User: Which surface of this FeoA family protein from Thermodesulfobacteriota does the nanobody cover?

Target: MSGVCLRHIPSNGSCTIREVRAEGELGHRIRELGLIPGARLSIVGRAPLRDPVAIRVRDYTLTLRNSEADYIFVDVVDGNTIEADRD

Starting nanobody: QVQLVESGGGLVQAGGSLRLSCVVSGSVSEVLYLGWYRQAPGKQRELVAAIYTLIGPDYVDSVKGRFTISKDNAKKTVYLQMNSLKPEDTADYFCNLLWLEGGFKEVWGQGTQVTVSS

Backbone model:
């Protein structure tokens, strides 16, 4: 199965970066943040309009617009559902 | 309780300017994203401008060069400066805040109407 575009990973999903196709300033910024092949990340949440997505990478959390996430391709790890009954 | 209150909307002639404000009330520990959105009658809500993005403020193509998003951290306010307004900019404008507080949190404001007459 080919890698999946990060935009399409469901909420609470975990994945490993397979490829980053971004170039120029965006590509540099993505890689500076540690979003490189082999890096693990998890989906923390999505805005109600499905853009942006919040992801957890190592010890920090950031958001990606869909236009940014579209450059990042991942291999899906079976995601654990985070319990949502806590307020 | 975190709330967003938009203001600054109104009626303006084409070519005119308005500045919208989005005031964040309540304690917000770690802001992840704030975006201005708009919704015209019969249309889906769409992004206009956003801050806290990877390479600086992001804008939809139709407003680039005309709109500027900015923030004043002391006032906990995010602004949308709207210049060279066109009738197609007519919409309800909303701000959306994403932040962390033990987990992922999200809130919308109630909106402010902008009407641009030709």
């Amino acid at each position: 199965m080919s890698g999946v575009c990060l935009r399409h990973i469901p909420s609470n999903g975990s994945c490993t970066i397979r490829e980053v196709r971004a170039e120029g300033e965006l590509g540099h910024r993505i890689r500076e943040l540690g979003l490189i092949p082999g890096a693990r990340l998890s989906i923390v949440g999505r805005a109600p309009l499905r853009d942006p997505v919040a992801i957890r990478v190592r010890d920090y959390t950031l958001t990606l617009r869909n236009s940014e996430a579209d450059y990042i391709f991942v291999d899906v790890v079976d995601g654990n559902t985070i319990e949502a009954d806590r307020d | 309780q975190v709330q967003l209150v938009e203001s600054g909307g109104g009626l303006v002639q084409a070519g005119g300017s308005l500045r919208l404000s989005c005031v964040v009330s309540g304690s917000v520990s770690e802001v992840l994203y704030l975006g201005w959105y708009r919704q015209a009658p019969g249309k889906q809500r769409e992004l206009v401008a956003a801050i806290y993005t990877l390479i600086g403020p992001d804008y939809v193509d139709s407003v680039k060069g005309r709109f500027t998003i900015s923030k004043d951290n002391a006032k906990k306010t995010v602004y949308l400066q709207m210049n060279s307004l066109k009738p197609e900019d007519t919409a309800d404008y909303f701000c959306n805040l994403l932040w962390l507080e033990g987990g992922f949190k999200e809130v919308w404001g109630q909106g402010t109407q902008v009407t641009v007459s030709s």

Model: It covers the target's strands around V44 and T63, loops bearing P48 and R65, and helical residues including R29 and E68. Numbering is sequential along each chain, without an antibody scheme. All structures and outcomes here are computed, with no experimental confirmation. Each round builds on the best design so far, the parent sequence.

User: The opening round makes D58N and K105N. In CDR2, D58 forms a salt bridge with target R65, while K105 in CDR3 has no steady contact. Does binding improve?

Model: No, predicted binding declines, and no reliable pose emerges. Losing the charge opposite R65 may be responsible, though K105N could contribute.

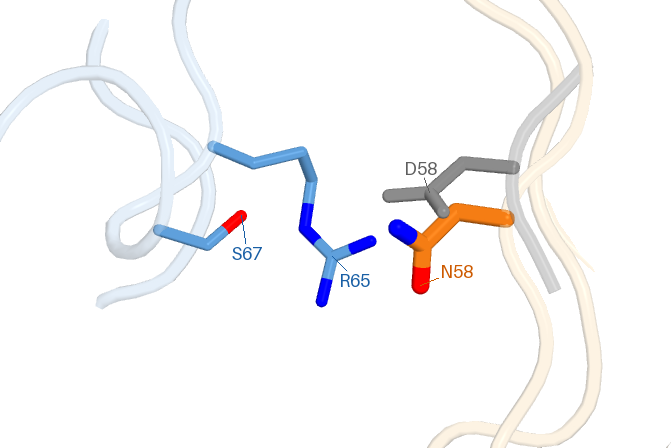
D58N near target R65 and S67, with old side chains gray, new ones orange and target residues blue. The close-ups each come from a single predicted structure, whose polar contacts are dashed; the text goes by what most predictions agree on, which may be fewer bonds.

User: Next come F104L and E106S in CDR3. F104 rests on target V44, G45, R46 and A54, and E106 on P48. Does this variant outperform the parent sequence?

Model: Yes, by a wide predicted margin, so both substitutions carry forward. L104 keeps those contacts except V44, and S106 still meets P48. Smaller side chains may fit this surface better, but neither can be credited separately.

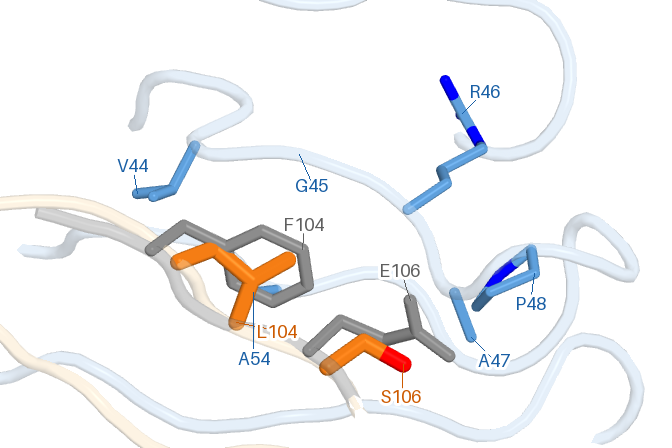
F104L and E106S with target V44 to P48 and A54.

User: L32 in CDR1 packs against target T61 and T63, with a backbone hydrogen bond to T63. I55 in CDR2 touches target E25, L26 and R29. After L32A and I55T, how well does it bind?

Model: Probably far less well. A32 keeps only the hydrogen bond, and T55 just grazes target R29, R65 and E68. Both substitutions remove nonpolar bulk, which likely loosens the packing.

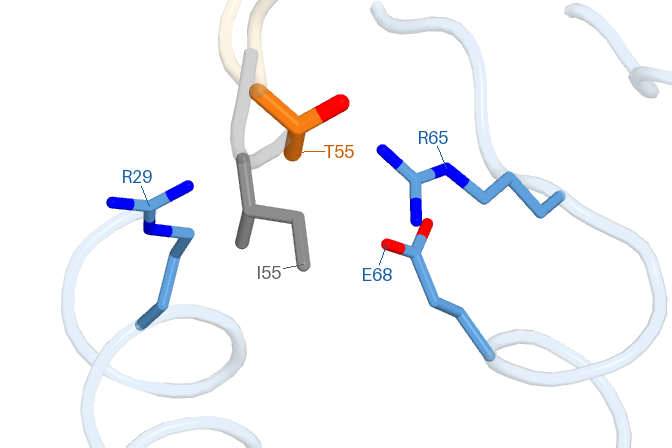
I55T with target R29, R65 and E68.

User: Should E30Q and L32F go into affinity maturation? E30 in CDR1 brushes target T61, which L32 also contacts.

Model: No, they are predicted to undermine binding badly. Q30 has no steady contact, and F32 keeps T61 but loses T63. The ring may be too bulky to let the backbones meet.

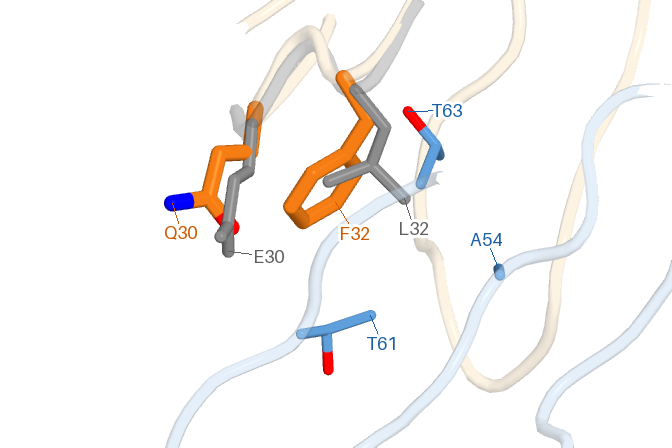
L32F and E30Q with target A54, T61 and T63.

User: T53 in CDR2 skims target R65 and E68, and S106 sits against P48. Do T53S and S106T improve binding?

Model: No, modelled binding falls. S53 loses its light contacts, T106 stays on P48, and binder L98 leaves target P52. Shifting methyl groups may disturb the fit, but the cause is unclear.

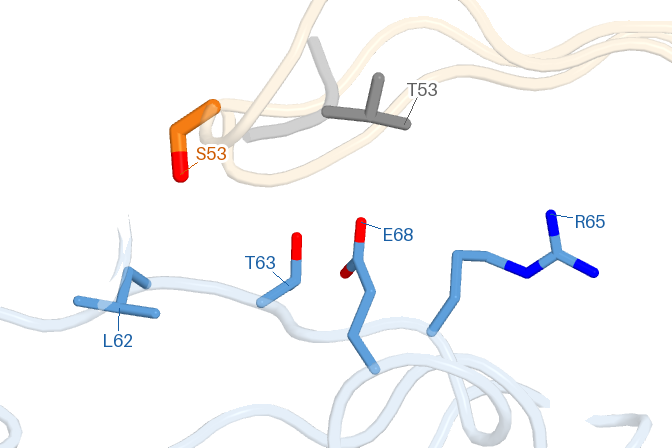
T53S with target L62, T63, R65 and E68.

User: L54 in CDR2 lies against target L26, L64 and E68, and L98 in CDR3 against A47 and P52. Does L54F with L98F beat the parent sequence?

Model: No, it is predicted to do far worse, with no dependable pose. Either rigid ring might crowd a space that leucine fits.

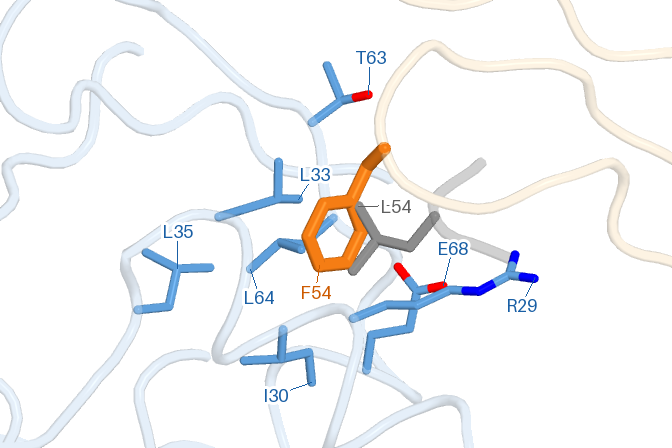
L54F with target residues including R29, L33, L64 and E68.

User: How well does it bind after L54Y and I55K, replacing neighbours that both touch target L26?

Model: Probably much less well. Y54 meets target L62, while K55 bonds to the T63 backbone and pairs with E68. Binder L32 loses its hydrogen bond to T63. The new polar contacts apparently cannot repay the disrupted packing.

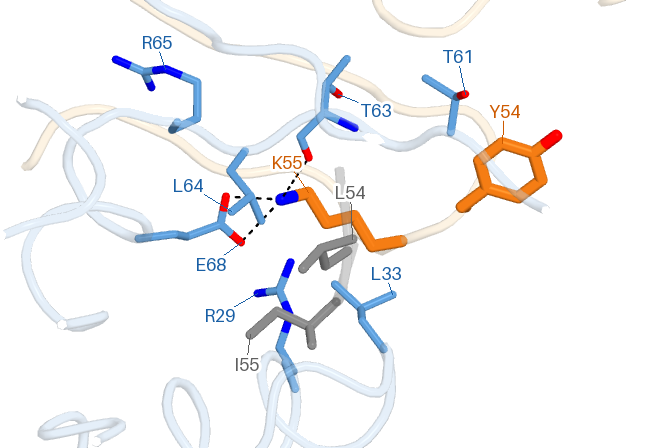
L54Y and I55K with target residues including R29, T63 and E68.

User: Should L32F and D58E be adopted? L32 lies on target T61 and T63, and D58 pairs with R65.

Model: No, they seem to weaken predicted binding sharply, and the pose is unresolved. Glutamate keeps the charge but may reach too far. However, L32F also appears in an earlier poor variant and could explain this alone.

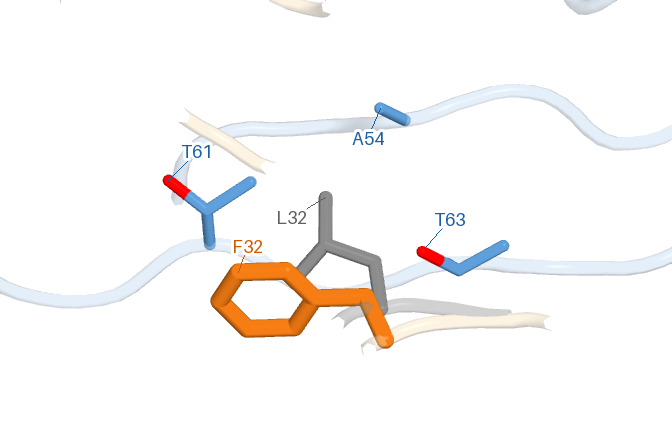
L32F with target A54, T61 and T63.

User: At those same contacts, do L32S and D58L improve binding?

Model: No, computed binding drops steeply, without a credible pose. Serine offers little nonpolar surface to the target's threonines, and leucine cannot form a salt bridge, so both plausibly hurt.

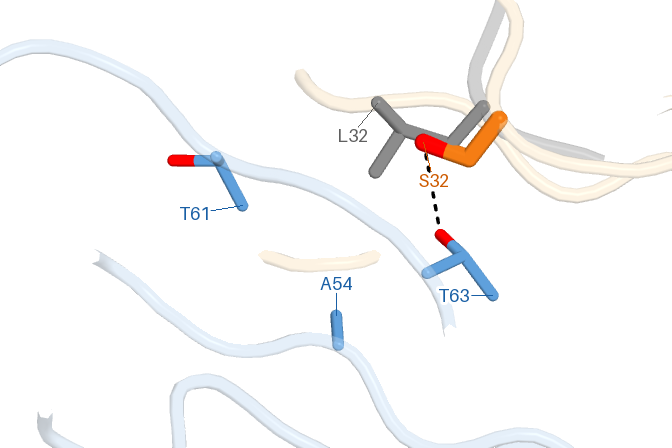
L32S with target A54, T61 and T63.

User: T53 lightly touches target R65 and E68, and L98 covers A47 and P52. Does T53G with L98D outperform the parent sequence?

Model: No, it falls far short in the prediction, and its placement is uncertain. Aspartate would put a charge against nonpolar residues, while glycine may loosen CDR2.

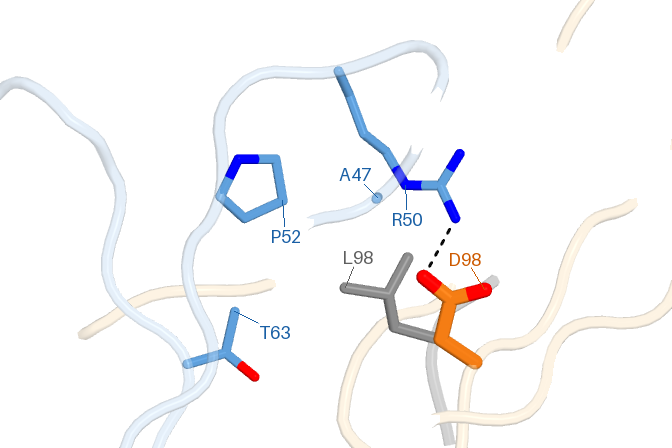
L98D with target A47, R50, P52 and T63.

User: Y52 in CDR2 grazes target T63, and L104 rests on G45, R46 and A54. How does binding fare after Y52K and L104S?

Model: It is probably far weaker. K52 still only grazes T63, and S104 merely skims target V44, G45 and R46. Binder N96 gains target P48, but binder L32, L54 and L98 lose contacts. Serine may be too small to anchor CDR3.

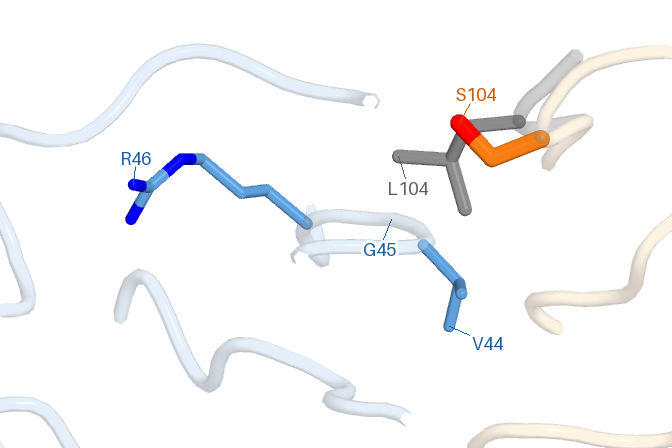
L104S with target V44, G45 and R46.

User: Should Y52R and P57I be taken up? Y52 has that faint contact with target T63, and P57, also in CDR2, has no steady partner.

Model: Yes, they seem to boost predicted binding, and both join the parent sequence. R52 packs against target T63, hydrogen-bonds to its backbone and forms a salt bridge with E68, despite the nearby positive R65. Binder Y33 gains a hydrogen bond to R65, L54 shifts to target Y60, and L32 loses its backbone bond. Arginine's reach and multiple donors probably help, although I57, still without steady contact, might reshape the loop.

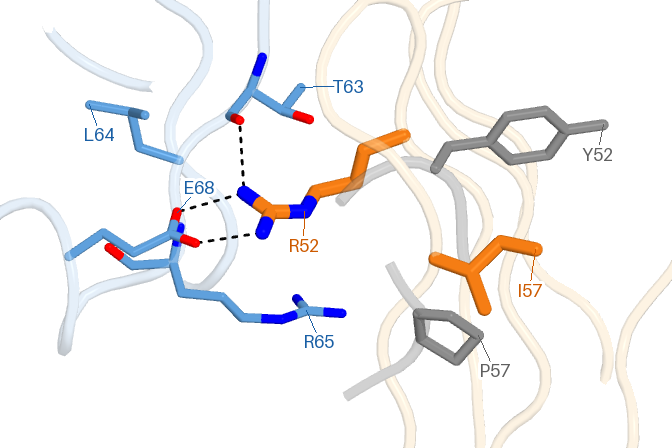
Y52R and P57I with target T63, L64, R65 and E68.

User: V28 in CDR1 has no steady contact, whereas R52 links target T63 and E68. Do V28I and R52F improve binding?

Model: No, predicted binding declines greatly. I28 gains no partner, F52 only brushes T63, and binder Y33 loses target R65, though L32 regains its backbone bond. Phenylalanine's inability to make arginine's polar bonds is the likely cause.

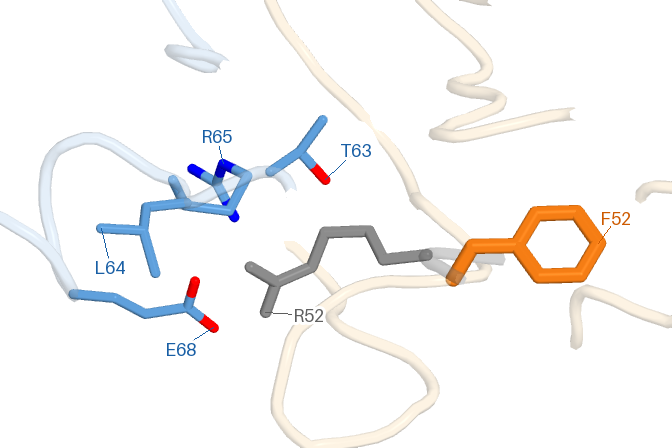
R52F with target T63, L64, R65 and E68.

User: D58 pairs with target R65, and L104 covers G45, R46 and A54. Does D58W with L104H outperform the parent sequence?

Model: No, it is expected to do much worse, and no trustworthy pose appears. Tryptophan replaces a charge with bulk, and histidine may be too polar for leucine's place.

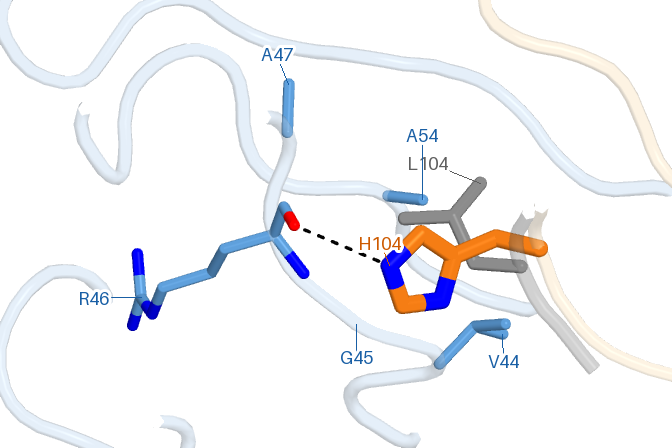
L104H with target V44 to A47 and A54.

User: R52 and D58 form salt bridges with target E68 and R65, respectively. How well does it bind after R52T and D58N?

Model: Probably less well. T52 packs against target T63 and R65, and N58 only skirts R65 and E68. Binder L32 and T53 gain hydrogen bonds to T63, which may partly offset losing both salt bridges.

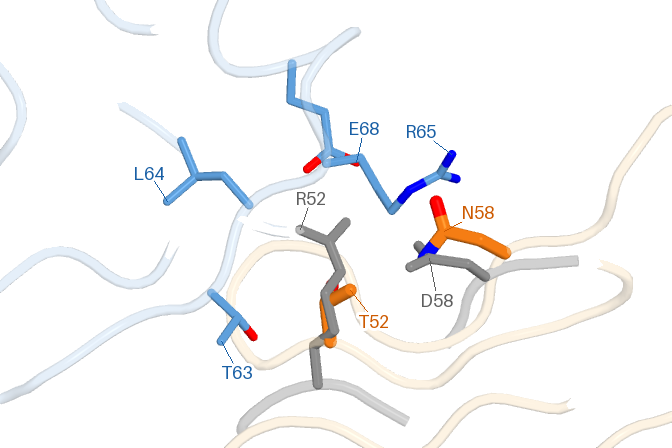
R52T and D58N with target T63, L64, R65 and E68.

User: Should A50G and L98P be included? A50 in CDR2 just reaches target R65, and L98 sits on A47 and P52.

Model: No, they appear to damage predicted binding severely, leaving no convincing pose. Proline removes leucine's reach and a backbone donor, so it may distort CDR3, while glycine could destabilize the base of CDR2.

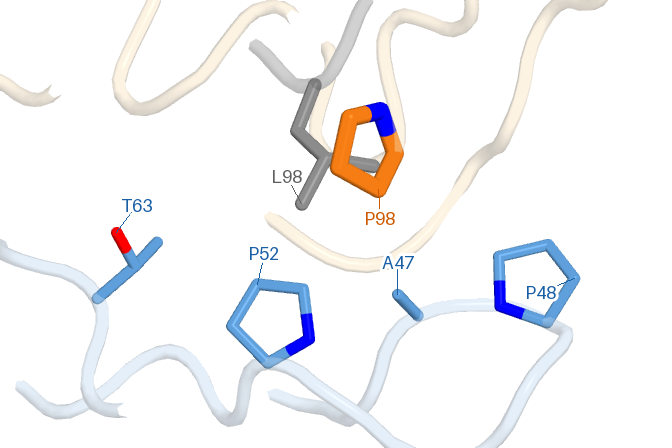
L98P with target A47, P48, P52 and T63.

User: Which design comes out best?

Model: The one carrying Y52R, P57I, F104L and E106S. It is predicted to bind far better than the start, with moderate confidence in its interface.

Final sequence: QVQLVESGGGLVQAGGSLRLSCVVSGSVSEVLYLGWYRQAPGKQRELVAAIRTLIGIDYVDSVKGRFTISKDNAKKTVYLQMNSLKPEDTADYFCNLLWLEGGLKSVWGQGTQVTVSS

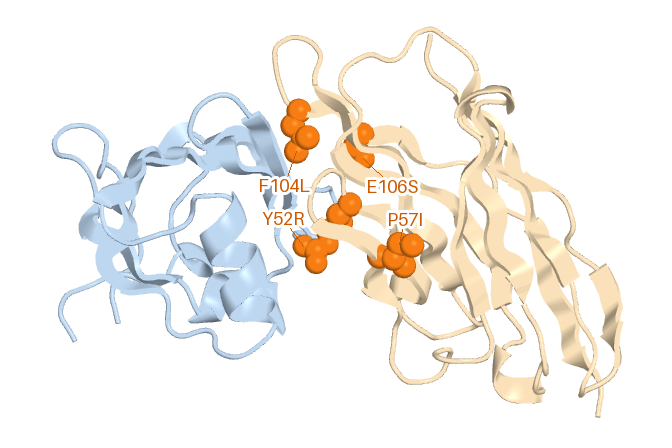
The final complex, with the target pale blue, the binder pale orange and side chains that differ from the start as orange spheres.

User: What does this target want from a binder?

Model: The predictions favor medium-sized nonpolar side chains: binder L32 on target T61 and T63, L98 on A47 and P52, L104 on G45, R46 and A54, and L54 and I55 near Y60, L33 and L62. Small S106 appears to suit target P48. Binder Y37 and W108 cover target L49, and L100 meets T61, though these three are untested.

The favored charges are binder R52 facing target E68 and D58 facing R65, supported by binder Y33. Since every substitution comes paired, individual preferences remain inferences. Still, the predictions argue against removing either charge, putting rings at binder positions 32, 54 or 98, or trading the nonpolar anchors for small or polar residues.